# Reading an antibody interface on an HxlR family regulator

Target, a bacterial HxlR family transcriptional regulator: MTAARDLQLDTACPDTRALVEHVTSKWGVLVLLALRDRTMRWSELKREIAGVSEKMLIQSLQTLEADGLVLRTARPVVPPHVDYSLTDAGHEAVDLLAPLVFWAQQQVQG

Starting antibody Fv: VH: EVQLVQSGAEVKKPGSSVKVSCKASGYTFNKHRISWVRQAPGQGLEWMGEIDPEYDETYYAQKFQGRVTITADESTSTAYMELSSLRSEDTAVYYCARESLSSHAFEYWGQGTLVTVSS VL: NFMLTQPHSVSESPGKTVTISCTRSSGNIRQYSVQWYQQRPGSAPTTVIYRKKLRPSGVPDRFSGSIDSSSNSASLTISGLKTEDEADYYCQSYDNEAAVHVFGGGTKLTVL

Computed backbone of the complex, before any changes:
Amino acid sequence: MTAARDLQLDTACPDTRALVEHVTSKWGVLVLLALRDRTMRWSELKREIAGVSEKMLIQSLQTLEADGLVLRTARPVVPPHVDYSLTDAGHEAVDLLAPLVFWAQQQVQG
Amino acid sequence: EVQLVQSGAEVKKPGSSVKVSCKASGYTFNKHRISWVRQAPGQGLEWMGEIDPEYDETYYAQKFQGRVTITADESTSTAYMELSSLRSEDTAVYYCARESLSSHAFEYWGQGTLVTVSS
Amino acid sequence: NFMLTQPHSVSESPGKTVTISCTRSSGNIRQYSVQWYQQRPGSAPTTVIYRKKLRPSGVPDRFSGSIDSSSNSASLTISGLKTEDEADYYCQSYDNEAAVHVFGGGTKLTVL
């Protein structure tokens, strides 16, 4: 059984292609990798991801939340704040992405 | 190894308060949330609340709001749960449990503390 | 803001397979984490499944977890039942809208 047939990479699965594009995007990858280790507040994510603007971080989080990869928790405290964590699907996605990023780092270094 | 060691069993009268401790070891204390879960005799598990020691923030189940206070002392790596205005229905085993860094699973549990409320 | 509903009890013979359900009252269960805990009498709970289907180290592979989106439920399946599997089993999930943890009511498994 070929991997391409199992993945249905043809045009019959436009939602699958969109999801792949979101998780492999520049900021999408970095958000997923940052959340792999722990739940983070918005300010912690902004600090962890060098060079991301507030607008780009908000857009990336909204996209990944809509994809079901990121869980947003509004804390009922005063003052209120928001935490971000990975869903189970988000953990699965980053577990597949992390080896790819590592492989890419090895190619550039060597 | 990660360990959560709780204070010993207590017998209390109705209307009084109880404070149960949970001493954590084997990890960086303020990195993980600590939850409190109770189990009345013959009954199921009931989540009471949790503390995030990094931010000193607490979250309580609505049922216990106003009667429970959860605190943490980072210098001793100890979490505390205090339940006030005790009634006989509060007779239960009280557990502390540590939440995973990256999920909402309870990875480690204390041994439990029996609190008996009787006249 | 949701409940997790489990059967009160299930029973099955040694060597057979049992499935314990956990139905979520609102929200799509597929989008949320589900954990399963085993509790023997007199002991603290221990994790047998986390993140719907993963097993902690030391948990036998005859324990498995699954999701059914159409019934909005999770299931714990124990194959090759042993008498030592006789315990109470609880599902648990997180309510991110209310920032609370929710346990199911528990299922007593009898192995006869």
């Amino acid at each position: 059984m070929t991997a391409a047939r199992d993945l249905q990479l043809d045009t019959a699965c436009p939602d699958t292609r969109a999801l792949v594009e979101h998780v492999t995007s520049k900021w999408g990858v970095l958000v997923l990798l940052a959340l792999r280790d722990r739940t983070m507040r918005w300010s912690e994510l902004k600090r962890e991801i060098a060079g991301v603007s507030e607008k780009m971080l908000i857009q990336s989080l909204q996209t990944l939340e809509a994809d079901g990869l990121v869980l947003r928790t509004a804390r009922p405290v005063v003052p209120p704040h928001v935490d971000y964590s990975l869903t189970d699907a988000g953990h699965e996605a980053v577990d597949l992405l992390a080896p790819l990023v590592f492989w890419a780092q090895q190619q550039v270094q060597g | 190894e990660v360990q959560l060691v709780q204070s010993g069993a207590e017998v209390k009268k109705p209307g009084s308060s109880v404070k149960v401790s949970c001493k954590a070891s084997g990890y960086t204390f303020n990195k993980h949330r600590i939850s409190w879960v109770r189990q009345a005799p013959g009954q199921g598990l009931e989540w009471m609340g949790e503390i995030d020691p990094e931010y000193d923030e607490t979250y309580y189940a609505q049922k216990f709001q106003g009667r429970v206070t959860i605190t943490a002392d980072e210098s001793t790596s100890t979490a505390y749960m205090e339940l006030s205005s005790l009634r006989s229905e509060d007779t239960a085993v009280y557990y502390c449990a540590r939440e995973s860094l990256s999920s909402h699973a309870f990875e480690y549990w204390g041994q439990g503390t029996l609190v008996t409320v009787s006249s | 803001n949701f409940m997790l509903t489990q059967p009160h009890s299930v029973s099955e013979s040694p060597g057979k397979t049992v499935t314990i359900s956990c139905t979520r009252s609102s929200g799509n269960i597929r989008q949320y984490s589900v954990q399963w805990y085993q509790q023997r009498p007199g002991s603290a709970p221990t994790t047998v499944i986390y993140r719907k289907k993963l097993r902690p180290s030391g948990v036998p592979d005859r324990f498995s977890g699954s999701i059914d989106s159409s019934s909005n439920s999770a299931s714990l399946t124990i194959s090759g039942l042993k008498t030592e599997d006789e315990a109470d089993y609880y599902c648990q999930s997180y309510d991110n809208e209310a920032a609370v943890h929710v346990f199911g009511g528990g299922t007593k498994l009898t192995v006869l």

The site spanned helices, strands and loops. It included a basic group of target residues (R38, R41 and R75), an acidic helix face (D88, E92 and D95), and a strand carrying L71 and T73. Numbering is sequential along each chain and follows no antibody convention. Nothing was measured; all structures and outcomes were computed predictions.

## The light chain at the acidic helix and the strand

Trial 1 made light-chain K53Y, replacing a CDR-L2 lysine that formed a salt bridge with target E92. With this mutation, the complex was predicted to form far less readily. No reliable pose emerged, but losing a positive charge opposite the acidic helix was a plausible cause.

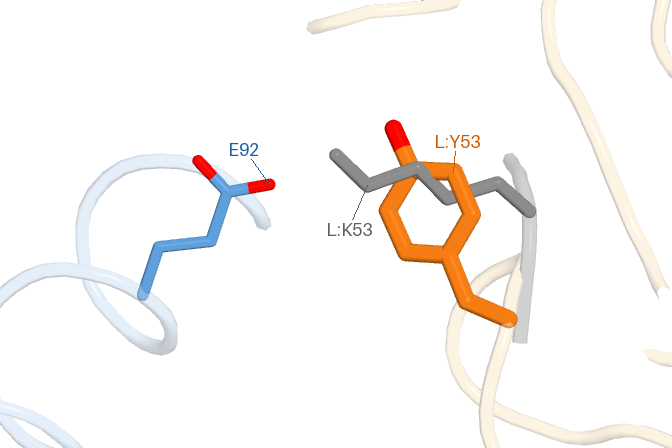
Light-chain K53Y beside target E92, with the old side chain gray, the new one orange and the target residue blue. In every panel, a dashed line is a polar contact in that particular model; the text counts only contacts that most of the models share.

Trial 2 made light-chain R51W, where arginine had rested against target D88 and H91 and paired with D95. I'd call it a heavy loser for predicted binding. The antibody could not be placed with confidence; tryptophan probably offered awkward bulk and nothing to complement the acids.

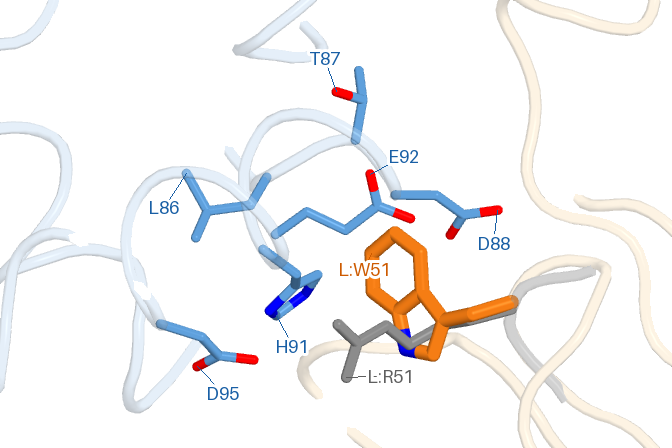
Light-chain R51W, laid onto the earlier pose, with target L86, T87, D88, H91, E92 and D95.

Trial 3 combined light-chain R30G and Y94L. R30 had no lasting target contact, while Y94 lay against target T73 and hydrogen-bonded to R75. The model suggested far lower affinity. The pose was uncertain, and this trial alone could not divide the blame.

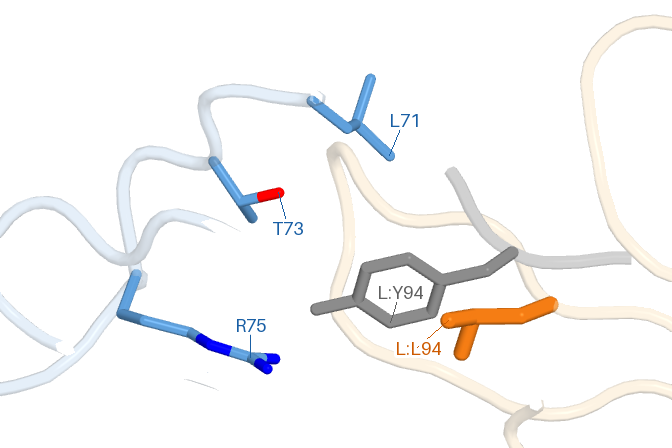
Light-chain Y94L with target L71, T73 and R75.

## Contact loops and their neighbors

Trial 4 paired heavy-chain E54Q with light-chain S33G. E54 had formed a salt bridge with target R38 while sitting near the like-charged E44, and S33 had hydrogen-bonded to target D88. Against the best design so far, predicted binding was weaker. No dependable pose resulted; the lost polar interactions may have outweighed any relief from repulsion.

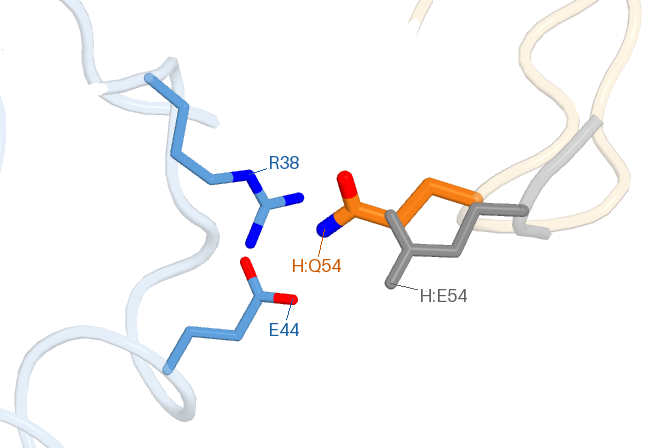
Heavy-chain E54Q, laid onto the earlier pose, with target R38 and E44.

Trial 5 made heavy-chain A105V at a CDR-H3 position without steady target contact. The complex was predicted to form more readily, and the mutation was carried forward. Valine made no steady contact either, so contacts did not explain the gain; it may have supported the loop's shape.

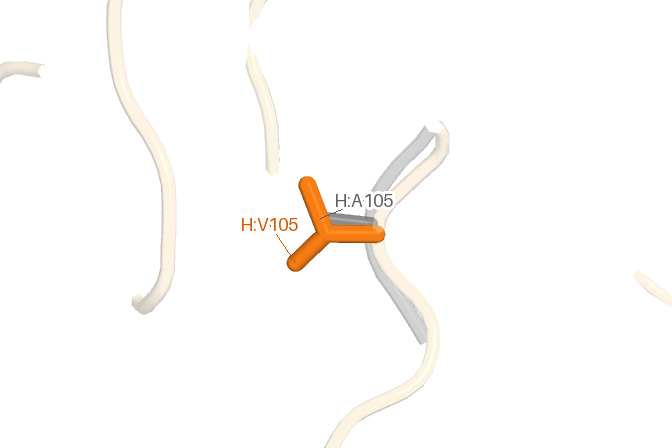
Heavy-chain A105V, with no target residue close enough to draw.

Trial 6 combined light-chain K53N and A99I. K53 had paired with target E92, and A99 had grazed target T73 through P76. I'd call the pair a loser for predicted binding. I99 packed against target T73, R75 and P76, but N53 lost contact, and light-chain K52 switched its salt bridge from target D88 to E92. The extra packing apparently could not repay the missing charge.

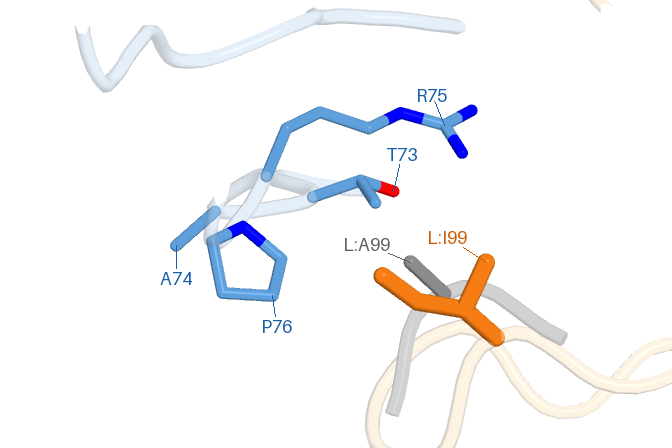
Light-chain A99I with target T73, A74, R75 and P76.

Trial 7 made light-chain V34L and N96P. V34 had skimmed target D88; N96 had packed against target L71 and T73 and hydrogen-bonded to the R72 backbone. The model suggested lower affinity. L34 remained marginal, P96 kept only target L71, and light-chain S33 lost its bond to target D88. Proline cannot donate a hydrogen bond, which may have contributed.

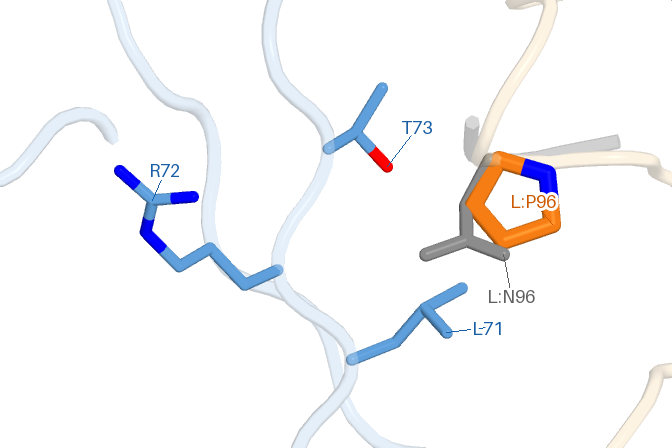
Light-chain N96P with target L71, R72 and T73.

## CDR-H2, CDR-H3 and the acidic helix

Trial 8 made heavy-chain E57K and S102Q. E57 had formed a salt bridge with target R41, and the S102 backbone had hydrogen-bonded to target H91. Compared with the best design so far, predicted binding was far weaker. No trustworthy pose emerged. Lysine could have repelled target R41, and glutamine could have crowded CDR-H3.

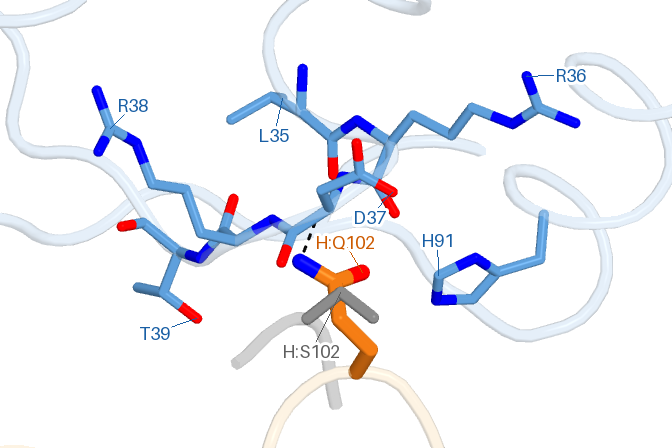
Heavy-chain S102Q with target L35 through T39 and H91.

Trial 9 made heavy-chain Y55F and L101F. Y55 had lain against target R41 and hydrogen-bonded to E44; L101 had packed against target R38 and bonded backbone to backbone with T39. The complex was predicted to form far less readily. With the pose unresolved, both the missing hydroxyl and the larger ring at position 101 remained suspects.

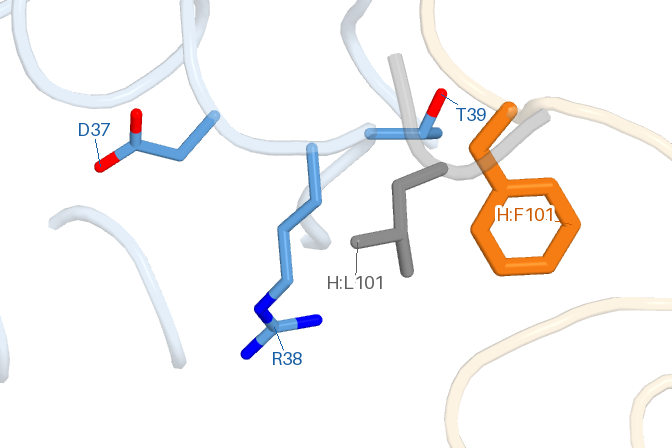
Heavy-chain L101F, laid onto the earlier pose, with target D37, R38 and T39.

Trial 10 made heavy-chain Y55N and S102K, changing the tyrosine at target R41 and E44 and the serine at target H91. I'd call this a heavy loser for predicted binding. Placement was unreliable. Asparagine probably lacked tyrosine's reach, while lysine brought length and positive charge near target R36 and R38.

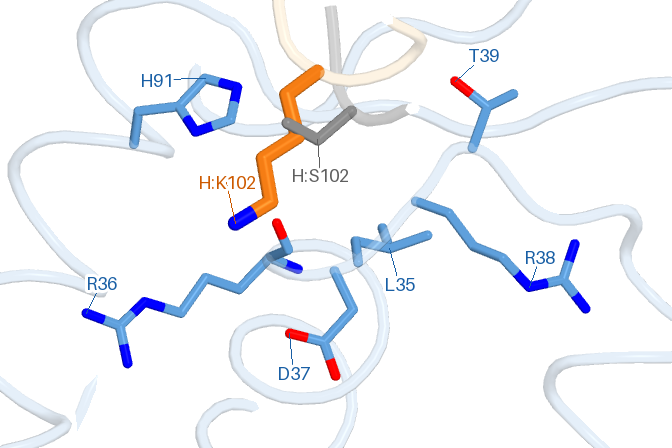
Heavy-chain S102K, laid onto the earlier pose, with target L35 through T39 and H91.

Trial 11 made light-chain K52S, replacing a lysine paired with target D88. The model suggested that affinity stayed about where it was, and the mutation was not adopted. Serine hydrogen-bonded to the same aspartate, so a neutral donor seemed sufficient here.

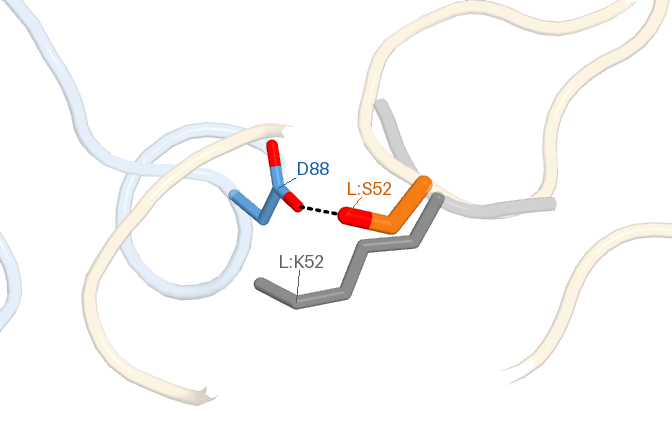
Light-chain K52S with target D88.

Trial 12 made heavy-chain Y55E and H104N. Y55 had engaged target R41 and E44, while H104 had brushed target L71 and S85. Against the best design so far, predicted binding was weaker. E55 formed a salt bridge with target R41, but N104 lost contact, and heavy-chain E50 lost its bridge to target R75. The new charge pair apparently did not cover the losses.

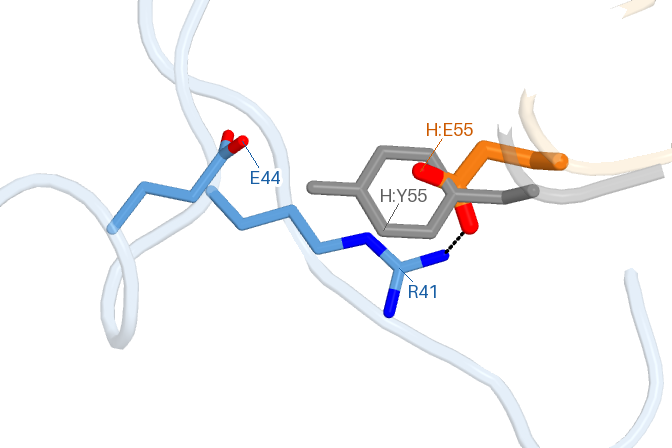
Heavy-chain Y55E with target R41 and E44.

Trial 13 paired heavy-chain S102H with light-chain Q31T. The S102 backbone had bonded to target H91, and Q31 had just reached target T87. The complex was predicted to form far less readily, and no convincing pose appeared. Every larger replacement of S102 had fared badly, suggesting limited room, although none was tested alone.

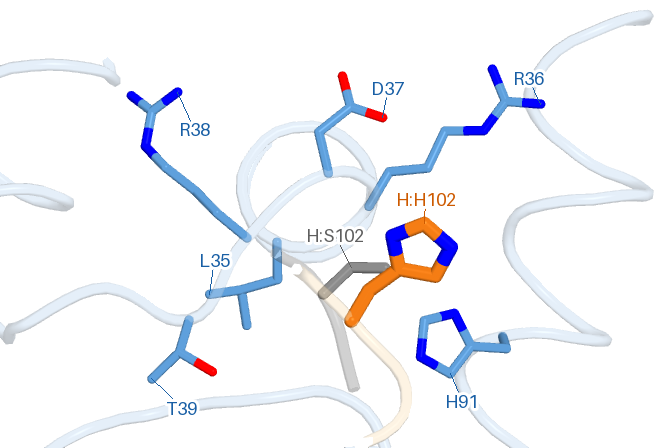
Heavy-chain S102H with target L35 through T39 and H91.

## Around target R75

Trial 14 combined heavy-chain R33Q with light-chain Y94L. R33 had paired with target D83 while lying near the like-charged R75; Y94 had contacted target T73 and R75. I'd call the pair a big winner for predicted binding, and both mutations were carried forward. Q33 only grazed target R75, L94 lightly touched target L71 and T73, and heavy-chain S102 gained packing against target D37. These contacts did not readily explain so large a gain.

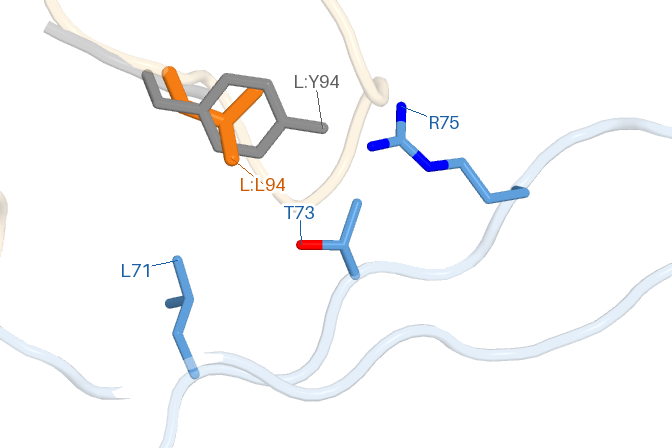
Light-chain Y94L with target L71, T73 and R75.

Trial 15 made heavy-chain Q33R, reverting the glutamine that grazed target R75. The model suggested roughly unchanged affinity, so Q33 stayed. Arginine recovered both its bridge to target D83 and its closeness to R75, effects that perhaps cancelled. This pointed to light-chain Y94L as the source of the previous gain. It also implicated light-chain R30G in trial 3, although that background lacked heavy-chain A105V.

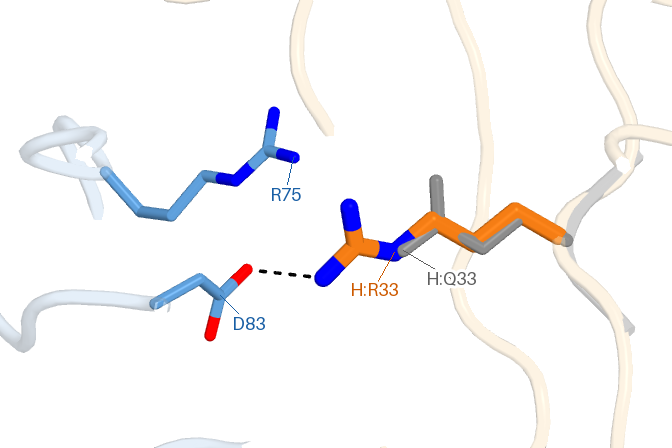
Heavy-chain Q33R with target R75 and D83.

## Around target D88

Trial 16 made light-chain S33H, where serine had hydrogen-bonded to target D88. Relative to the best design so far, predicted binding was weaker. Histidine kept that bond, added another to the target L86 backbone, and packed against T87 and D88. The richer contacts did not explain the loss; accommodating the ring may have carried a cost.

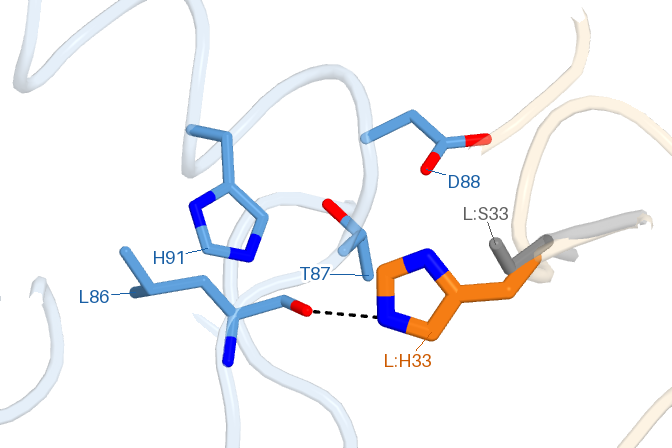
Light-chain S33H with target L86, T87, D88 and H91.

Trial 17 combined light-chain Y32N and K52S. Y32 had skimmed target L71 and D88, and K52 had paired with D88. The complex was predicted to form more readily, and both mutations were kept. N32 brushed target L71, S52 hydrogen-bonded to target D88, and light-chain R51 traded packing against D88 for a salt bridge with target D95. Since K52S alone had been neutral in an earlier background, Y32N probably contributed, perhaps by letting neighboring loops settle.

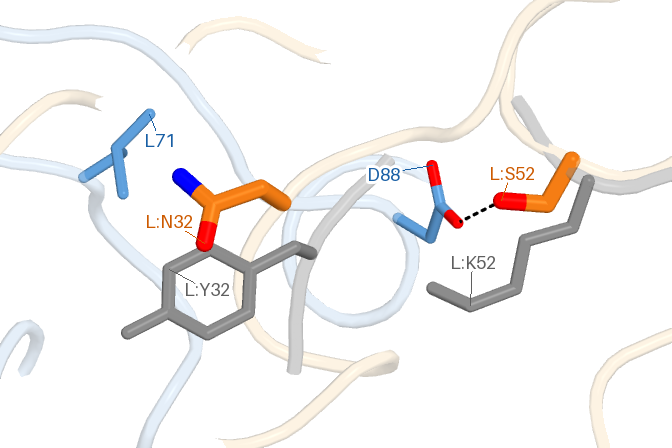
Light-chain K52S and Y32N with target L71 and D88.

## The interface as a whole

The best design overall came from trial 17 and carried heavy-chain R33Q and A105V with light-chain Y32N, K52S and Y94L. It ranked far above the start, with a confidently predicted interface.

Its sequence: VH: EVQLVQSGAEVKKPGSSVKVSCKASGYTFNKHQISWVRQAPGQGLEWMGEIDPEYDETYYAQKFQGRVTITADESTSTAYMELSSLRSEDTAVYYCARESLSSHVFEYWGQGTLVTVSS VL: NFMLTQPHSVSESPGKTVTISCTRSSGNIRQNSVQWYQQRPGSAPTTVIYRSKLRPSGVPDRFSGSIDSSSNSASLTISGLKTEDEADYYCQSLDNEAAVHVFGGGTKLTVL

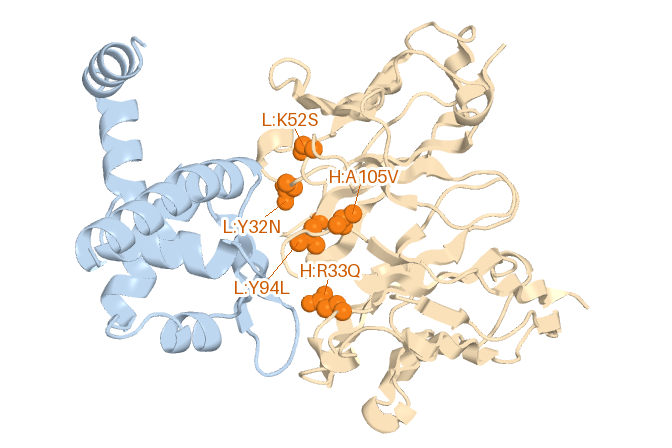
The final complex, with the target pale blue, the binder pale orange and side chains differing from the start as orange spheres.

On the heavy chain, the predictions favored acidic E50 and E57 opposite target R75 and R41, with aromatic Y59 and Y55 lying against those arginines and the Y55 hydroxyl reaching target E44. Heavy-chain L101 and a small S102 held the target's D37 to T39 loop and H91 through packing and backbone bonds, while heavy-chain H104 bonded to target S85. Valine was preferred to alanine at heavy-chain position 105.

On the light chain, they favored positive R51 and K53 opposite target D95 and E92, with small donors at positions 33 and 52 sufficing for target D88. Light-chain N96 bonded to the target strand's backbone, and leucine was preferred to tyrosine at position 94.

The predictions argued against replacing those light-chain positive charges with aromatics or putting histidine at light-chain position 33. Less directly, because the mutations came in pairs, they discouraged replacing heavy-chain Y55, reversing the charge of heavy-chain E57, enlarging heavy-chain S102, or introducing light-chain G30 or P96. Additional contacts alone did not ensure better predicted binding.